Tuning a minibinder against a winged helix-turn-helix regulator

The target is a winged helix-turn-helix transcriptional regulator from Eubacteriales, possibly one domain of a longer protein.

Target sequence: MDHNTNMAAMNVALFCRLNLNKKCCIPIRHSEMGVLIYANLAKEPVTPVTISNQFGITKPSATAILKILKEHEYIEHCPSQVDGRSYTITVTEKGKKLIETACNEYTKSIELIRTKMGTKDFEQLLHLICKANAILKENMRLNEMHT

The starting binder was a helical protein of 94 residues: SNQYLLLVHFNLGMYAEQVEDLAKEILEDDDDDDDDEEEDLEALQIVYNQLQVKAVEILEIVAKNPPNEKVKKQVQDIFREMQALIDDFIERRQ

Here is the predicted structure of the unmutated complex.
């Protein structure tokens, strides 16, 4: 057994656990958070239909997600015309604050590493990670070719 | 920029959530036959492996390319393929 290989595997697992901000700060599911962020980034009006098309989910599923987001006050409905059948949604200030908090937490550990290691060491870390990823991806491609 | 990458992160998480929910449903099924449960879990594992391949494709695309509209469309198409894999599993199980 190669102790260096085993120690490397355990340190990668440790890094992932330490670096993972556990998403404990969001009170909604990942699908609901994804829809919320999409609605905040969209340049066109957002409706249950546009969400259904964007995520490849059914319109009832999109409507259910929007109901939860509205119940949390992360979105609001904007009535369209007087026909009352169509609406668009907008992200509230509460919803934008949730997105901002999540965005900060997502990068927090990496920014700390960058600051504390210094630019030279951090860029070498990134280079070596990219090199390792290329090796693993090439191995994955070769296995797909044999299956 | 950062918000788009966060969107990709949560969108990938959505499929992991769906696989976890399906695994729980299979394990909690009343009147389960141990052979039926094992068969369903094996089929779900295949779907999970297919999802992981597509997740790697998405992560590589966004790691190598600025998220312009062409890249976002490419990523969206792969996410739709991931959802289709899950929907097909659900239909076959029914």
């Amino acid at each position: 057994m190669d102790h260096n290989t085993n120690m490397a595997a355990m340190n990668v697992a440790l890094f992932c656990r330490l670096n993972l901000n556990k998403k404990c700060c969001i009170p909604i599911r990942h699908s609901e958070m994804g829809v919320l962020i999409y609605a905040n980034l969209a340049k066109e009006p957002v409706t249950p239909v546009t969400i259904s098309n964007q995520f490849g989910i059914t319109k009832p599923s999109a409507t259910a997600i929007l109901k939860i987001l509205k119940e949390h006050e992360y979105i609001e409905h904007c009535p369209s015309q007087v026909d009352g059948r169509s609406y668009t949604i907008t992200v509230t200030e509460k919803g934008k604050k949730l997105i901002e908090t999540a965005c900060n937490e997502y990068t927090k550990s990496i920014e700390l590493i960058r600051t504390k290691m210094g630019t030279k060491d951090f860029e070498q870390l990134l280079h070596l990670i990219c090199k390792a990823n290329a090796i693993l991806k090439e191995n994955m491609r070769l296995n797909e070719m044999h299956t | 920029s950062n918000q788009y990458l966060l969107l990709v992160h949560f969108n990938l998480g959505m499929y992991a959530e769906q696989v976890e929910d399906l695994a729980k449903e299979i394990l909690e099924d009343d009147d389960d036959d141990d052979d039926d449960e094992e068969e369903d879990l094996e089929a779900l594992q295949i779907v999970y492996n297919q999802l992981q391949v597509k997740a790697v494709e998405i992560l590589e695309i966004v790691a190598k390319n600025p998220p312009n509209e062409k890249v976002k469309k490419q990523v969206q198409d792969i996410f739709r393929e991931m959802q289709a894999l899950i929907d097909d599993f659900i239909e076959r199980r029914q």

The site was mostly helical. The binder's first helix lay along a largely nonpolar stretch including target I37, Y38, F55 and Y106, with R29, H30 and S31 at one end. Its second helix met target K137 and M140, and its third met N53 through I57. All structures and binding outcomes here were computed rather than measured. Mutations always refer to the binder, and each design was compared with the best so far, the working design.

The first design was R2N's reverse, N2R, together with R80Y. N2 had grazed target C103, and R80 had hydrogen-bonded to the backbone of target N53. With N2R+R80Y, the binder was expected to bind more tightly, and this became the working design. R2 rested against C103 and hydrogen-bonded to target N104, while Y80 kept the backbone bond and leaned on target N53 and G56. Either added contact could have helped.

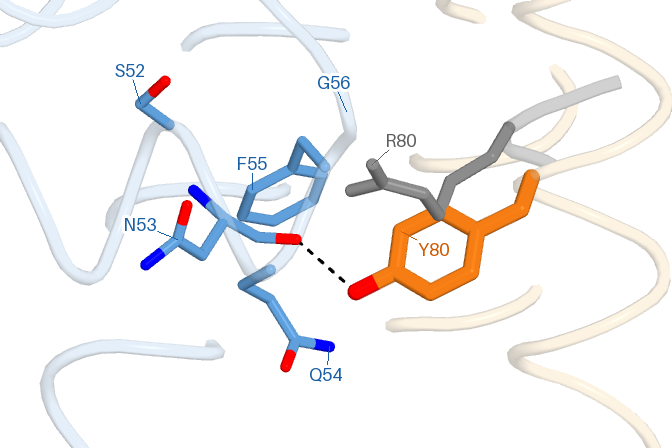
R80Y beside target N53 to G56, with the old side chain gray, the new one orange and target residues blue. Only one of the repeated predictions is pictured each time, with dashes for its possible hydrogen bonds; some don't hold up in repeat predictions, and the text doesn't count them.

R2S+L7F changed the new arginine and a leucine nestled among target G34, I37, Y38 and F55. Modeling suggested that the binder lost affinity. F7 kept the same neighbors, but S2 hardly reached target C103 and lost the N104 bond. That loss or the ring's extra bulk may have been responsible.

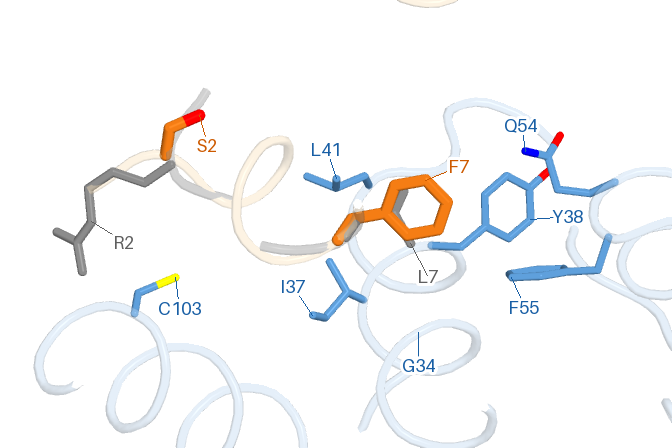
R2S+L7F with target G34, I37, Y38, F55 and C103.

In Q3E+E17R, Q3 had hydrogen-bonded to target N40 and touched L41 and I99. E17 had formed a salt bridge with target R29 and hydrogen bonds to H30 and S31. Predicted binding was severely impaired. E3 kept its contacts, but R17 only brushed H30, and binder D21 also lost its bridge to R29. Arginine facing arginine was plausibly repulsive, though a new charge beside nonpolar L41 and I99 may also have hurt.

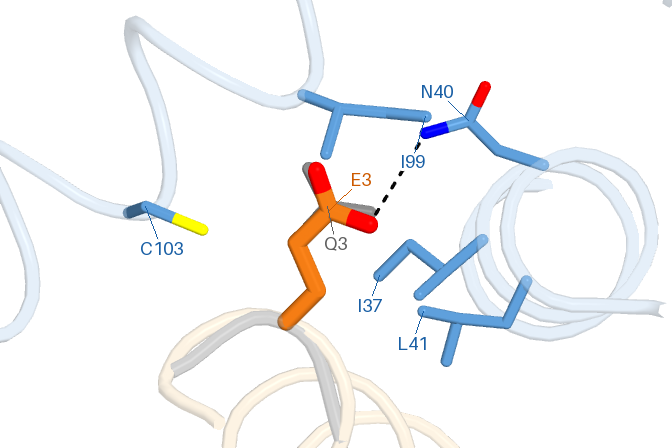
Q3E with target N40, L41 and I99.

L7V+E17M shortened the leucine beside target I37 and Y38 and removed the charge facing target R29. In this variant, the modeled interaction was greatly weakened. No reliable bound arrangement emerged, so there were no contacts to explain the result.

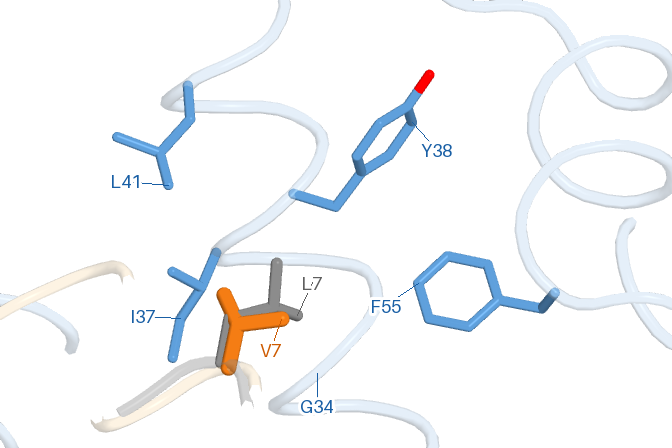
L7V with target G34, I37, Y38 and F55.

R2H+Y80F altered the residues bonded to target N104 and the N53 backbone. The binder was expected to bind about as tightly, and the working design stayed. H2 just skimmed target C103, while F80 settled against target Q54, F55 and G56. Both hydrogen bonds were gone, suggesting that they were dispensable or that the ring's new packing compensated.

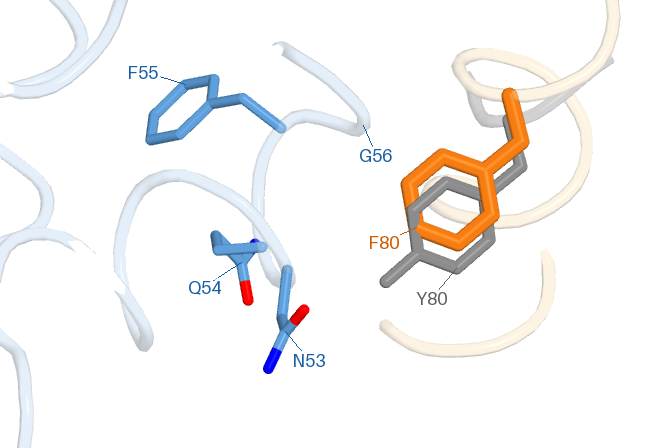
Y80F with target N53, Q54, F55 and G56.

Q3E+E17M revisited the glutamine at target N40 and the glutamate at target R29. Modeling indicated a large loss of affinity. E3 again held its contacts. M17 lay against target R29 and H30 without the salt bridge or hydrogen bonds, and binder Q76 lost its bond to the target Q54 backbone. The missing polar contacts were a plausible cause, but Q3E could not be excluded.

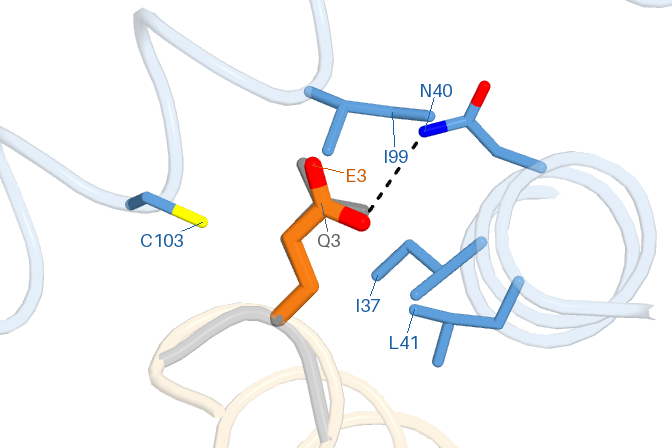
Q3E with target I37, N40, L41 and I99.

R2L+L6Y replaced the arginine at target C103 and N104 and a leucine seated among target I37, A102, C103 and Y106. Binding was predicted to be badly impaired. L2 shifted to target T107, Y6 lost I37 and A102, and binder M14 picked up target I57. Since the N104 bond had been lost before without harm, tyrosine may have been too large for the leucine's place.

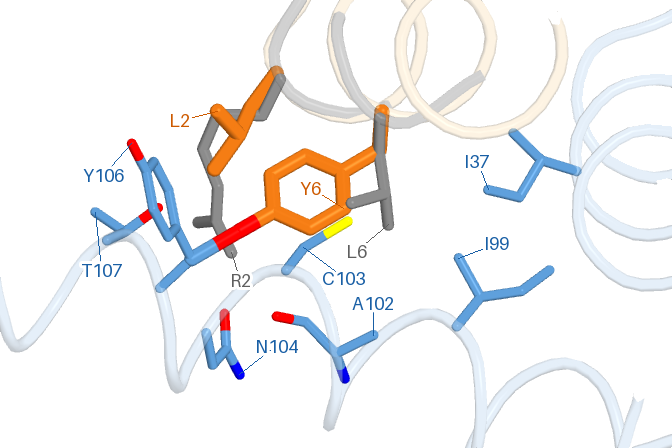
R2L+L6Y with target I37, A102, C103, N104, Y106 and T107.

Q3M+F10R changed the partner of target N40 and a ring lying against target I26, H30, M33 and I37. The predicted interaction was much weaker. M3 gained nonpolar contacts but lost the N40 bond. R10 hydrogen-bonded to H30 but gave up I26 and I37, and binder L7 left target Y38. The missing N40 bond or a long, positive side chain in this patch could have been the cost.

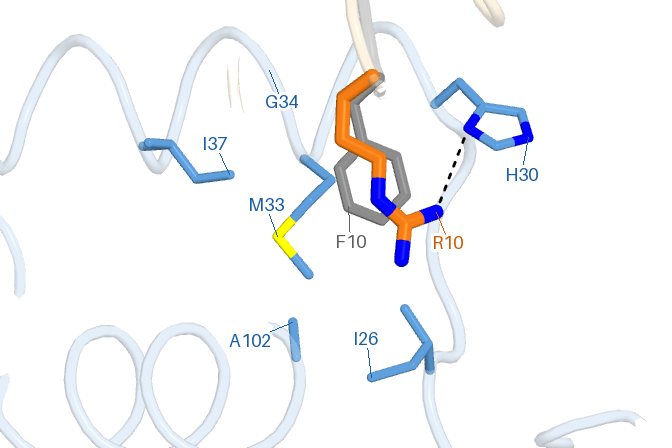
F10R with target I26, H30, M33 and I37.

F10Y+V56A added a hydroxyl to that ring and trimmed a valine touching target M140. The binder was expected to bind about as well as before. Y10 retained target H30, M33 and I37 but not I26, and A56 scarcely met M140. Those lost contacts apparently mattered little, and the pair was not kept.

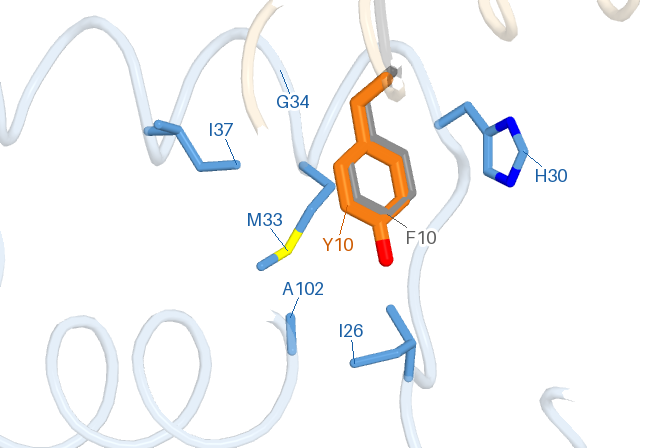
F10Y with target I26, H30, M33 and I37.

In Y15V+E17M, Y15 had only grazed target F55, while E17 had bonded to target R29, H30 and S31. Modeling suggested that affinity fell sharply. V15 made no lasting contact, M17 touched only H30, and binder D21 lost its bridge to R29. Methionine at 17 had now accompanied a large drop with different partners, making it the likelier culprit.

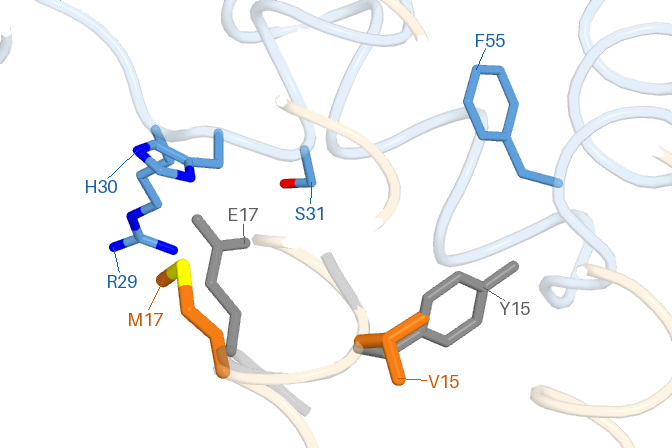
Y15V+E17M with target R29, H30, S31 and F55.

Q50R+Y80H changed a residue with no lasting target contact and the tyrosine against target N53 and G56. Predicted binding improved, and both mutations entered the working design. R50 still made no consistent contact. H80 hydrogen-bonded to the backbone of target N53, Q54 and G56 and touched F55, while binder Q83 met target I57. A compact ring that can donate and accept hydrogen bonds probably suited this exposed backbone, though R50 may have acted indirectly.

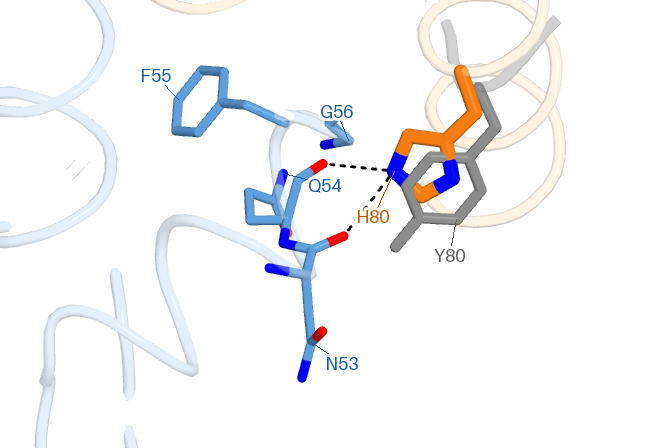
Y80H with target N53, Q54, F55 and G56.

In M14L+Q76H, M14 had touched target S31 and F55, and Q76 had hydrogen-bonded to target Q54. The modeled interaction was weakened. L14 kept the same neighbors, but H76 touched Q54 without bonding. Binder H80 lost target F55 and G56, although Q83 gained G56. Disturbed hydrogen bonding along the third helix seemed the likelier cause.

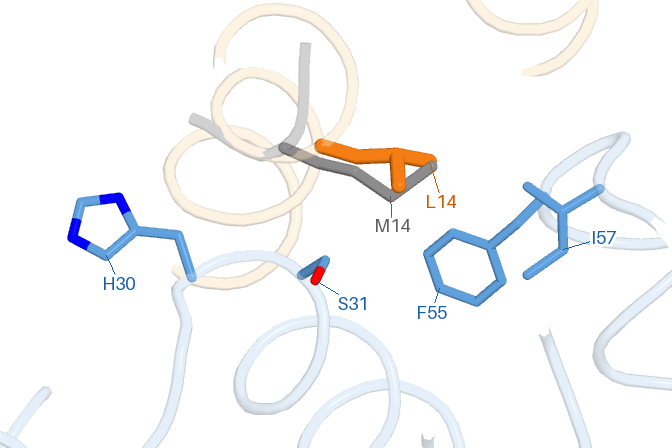
M14L with target H30, S31, F55 and I57.

N11T+E57D changed an asparagine against target F55 and a second-helix glutamate with no stable partner. The binder was expected to bind more tightly, and this became the working design. T11 stayed on F55, D57 formed a salt bridge with target K137, and binder Y15 bonded to the F55 backbone. Binder Q76 switched its backbone bond from target Q54 to N53, while H80 lost its Q54 bond and F55 contact. The new bridge or threonine's methyl group beside F55 could explain the gain.

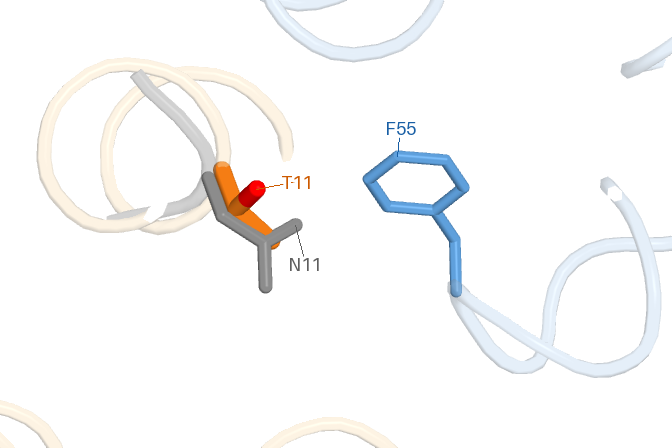
N11T beside target F55.

F10E+E17T replaced the ring against target I26, H30, M33 and I37 and the glutamate bridging to target R29. Modeling suggested that the binder roughly retained its affinity, and the pair was not adopted. E10 hydrogen-bonded to H30 and touched M33, while T17 hardly reached R29 or H30. The contacts did not readily explain this tolerance. Perhaps E10 supplied a substitute negative charge near H30, but neither original residue was indispensable.

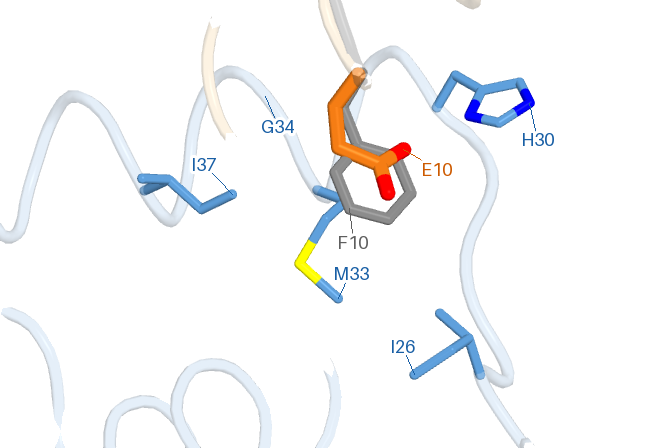
F10E with target I26, H30, M33 and I37.

L7K+D21G changed the leucine among target G34, I37, Y38 and F55 and the aspartate paired with target R29. Binding was predicted to be impaired. K7 kept only I37 and Y38, and G21 made no regular contact. A charge in nonpolar surroundings, the lost bridge and glycine's tendency to loosen helices were all possible causes.

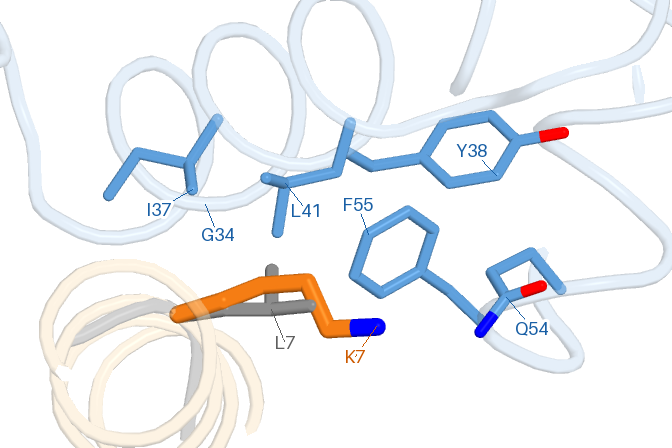
L7K with target G34, I37, Y38 and F55.

L7M+F79T changed the same leucine and a ring that only skimmed target Q54 and F55. The modeled interaction was essentially preserved, and the working design stayed. M7 also kept only target I37 and Y38, T79 remained marginal, and binder H80 regained its bond to the target Q54 backbone. A flexible, uncharged side chain appeared to be an adequate stand-in for leucine.

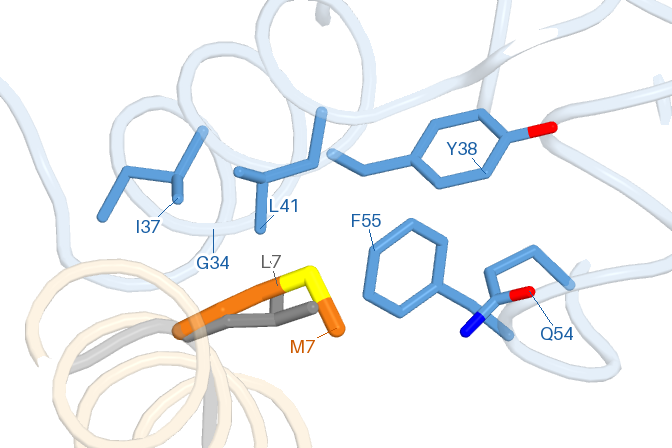
L7M with target G34, I37, Y38 and F55.

The best design overall carried N2R+N11T+Q50R+E57D+R80H. It was predicted to bind far better than the start, with a confidently modeled interface in which R2 also formed a salt bridge with target E100.

Final sequence: SRQYLLLVHFTLGMYAEQVEDLAKEILEDDDDDDDDEEEDLEALQIVYNRLQVKAVDILEIVAKNPPNEKVKKQVQDIFHEMQALIDDFIERRQ

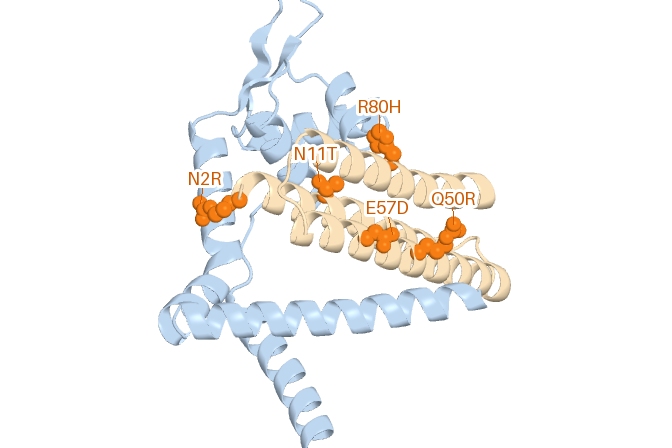
The final complex, with the target pale blue, the binder pale orange and side chains that differ from the start as orange spheres.

Mutations always came in pairs, so preferences at single positions remain inferences. The predictions favor a first helix with medium-sized nonpolar side chains along target I37, Y38 and Y106: leucine at binder position 6, and leucine or methionine at 7. They favor glutamine at 3 for target N40, and phenylalanine at 10, although tyrosine and glutamate were tolerated there in their pairings. Arginine at 2 and threonine at 11 each belonged to a favorable pair.

Around that core, the predictions favor acidic residues at binder 17 and 21 facing target R29, and at 57 and 60 facing target K137. Glutamine at 76 and histidine at 80 supply hydrogen bonds around target N53 and Q54. They argue against methionine or arginine at binder 17 (threonine was tolerated alongside E10), and less certainly against replacing Q3, tyrosine at 6, arginine at 10, and valine, phenylalanine or lysine at 7.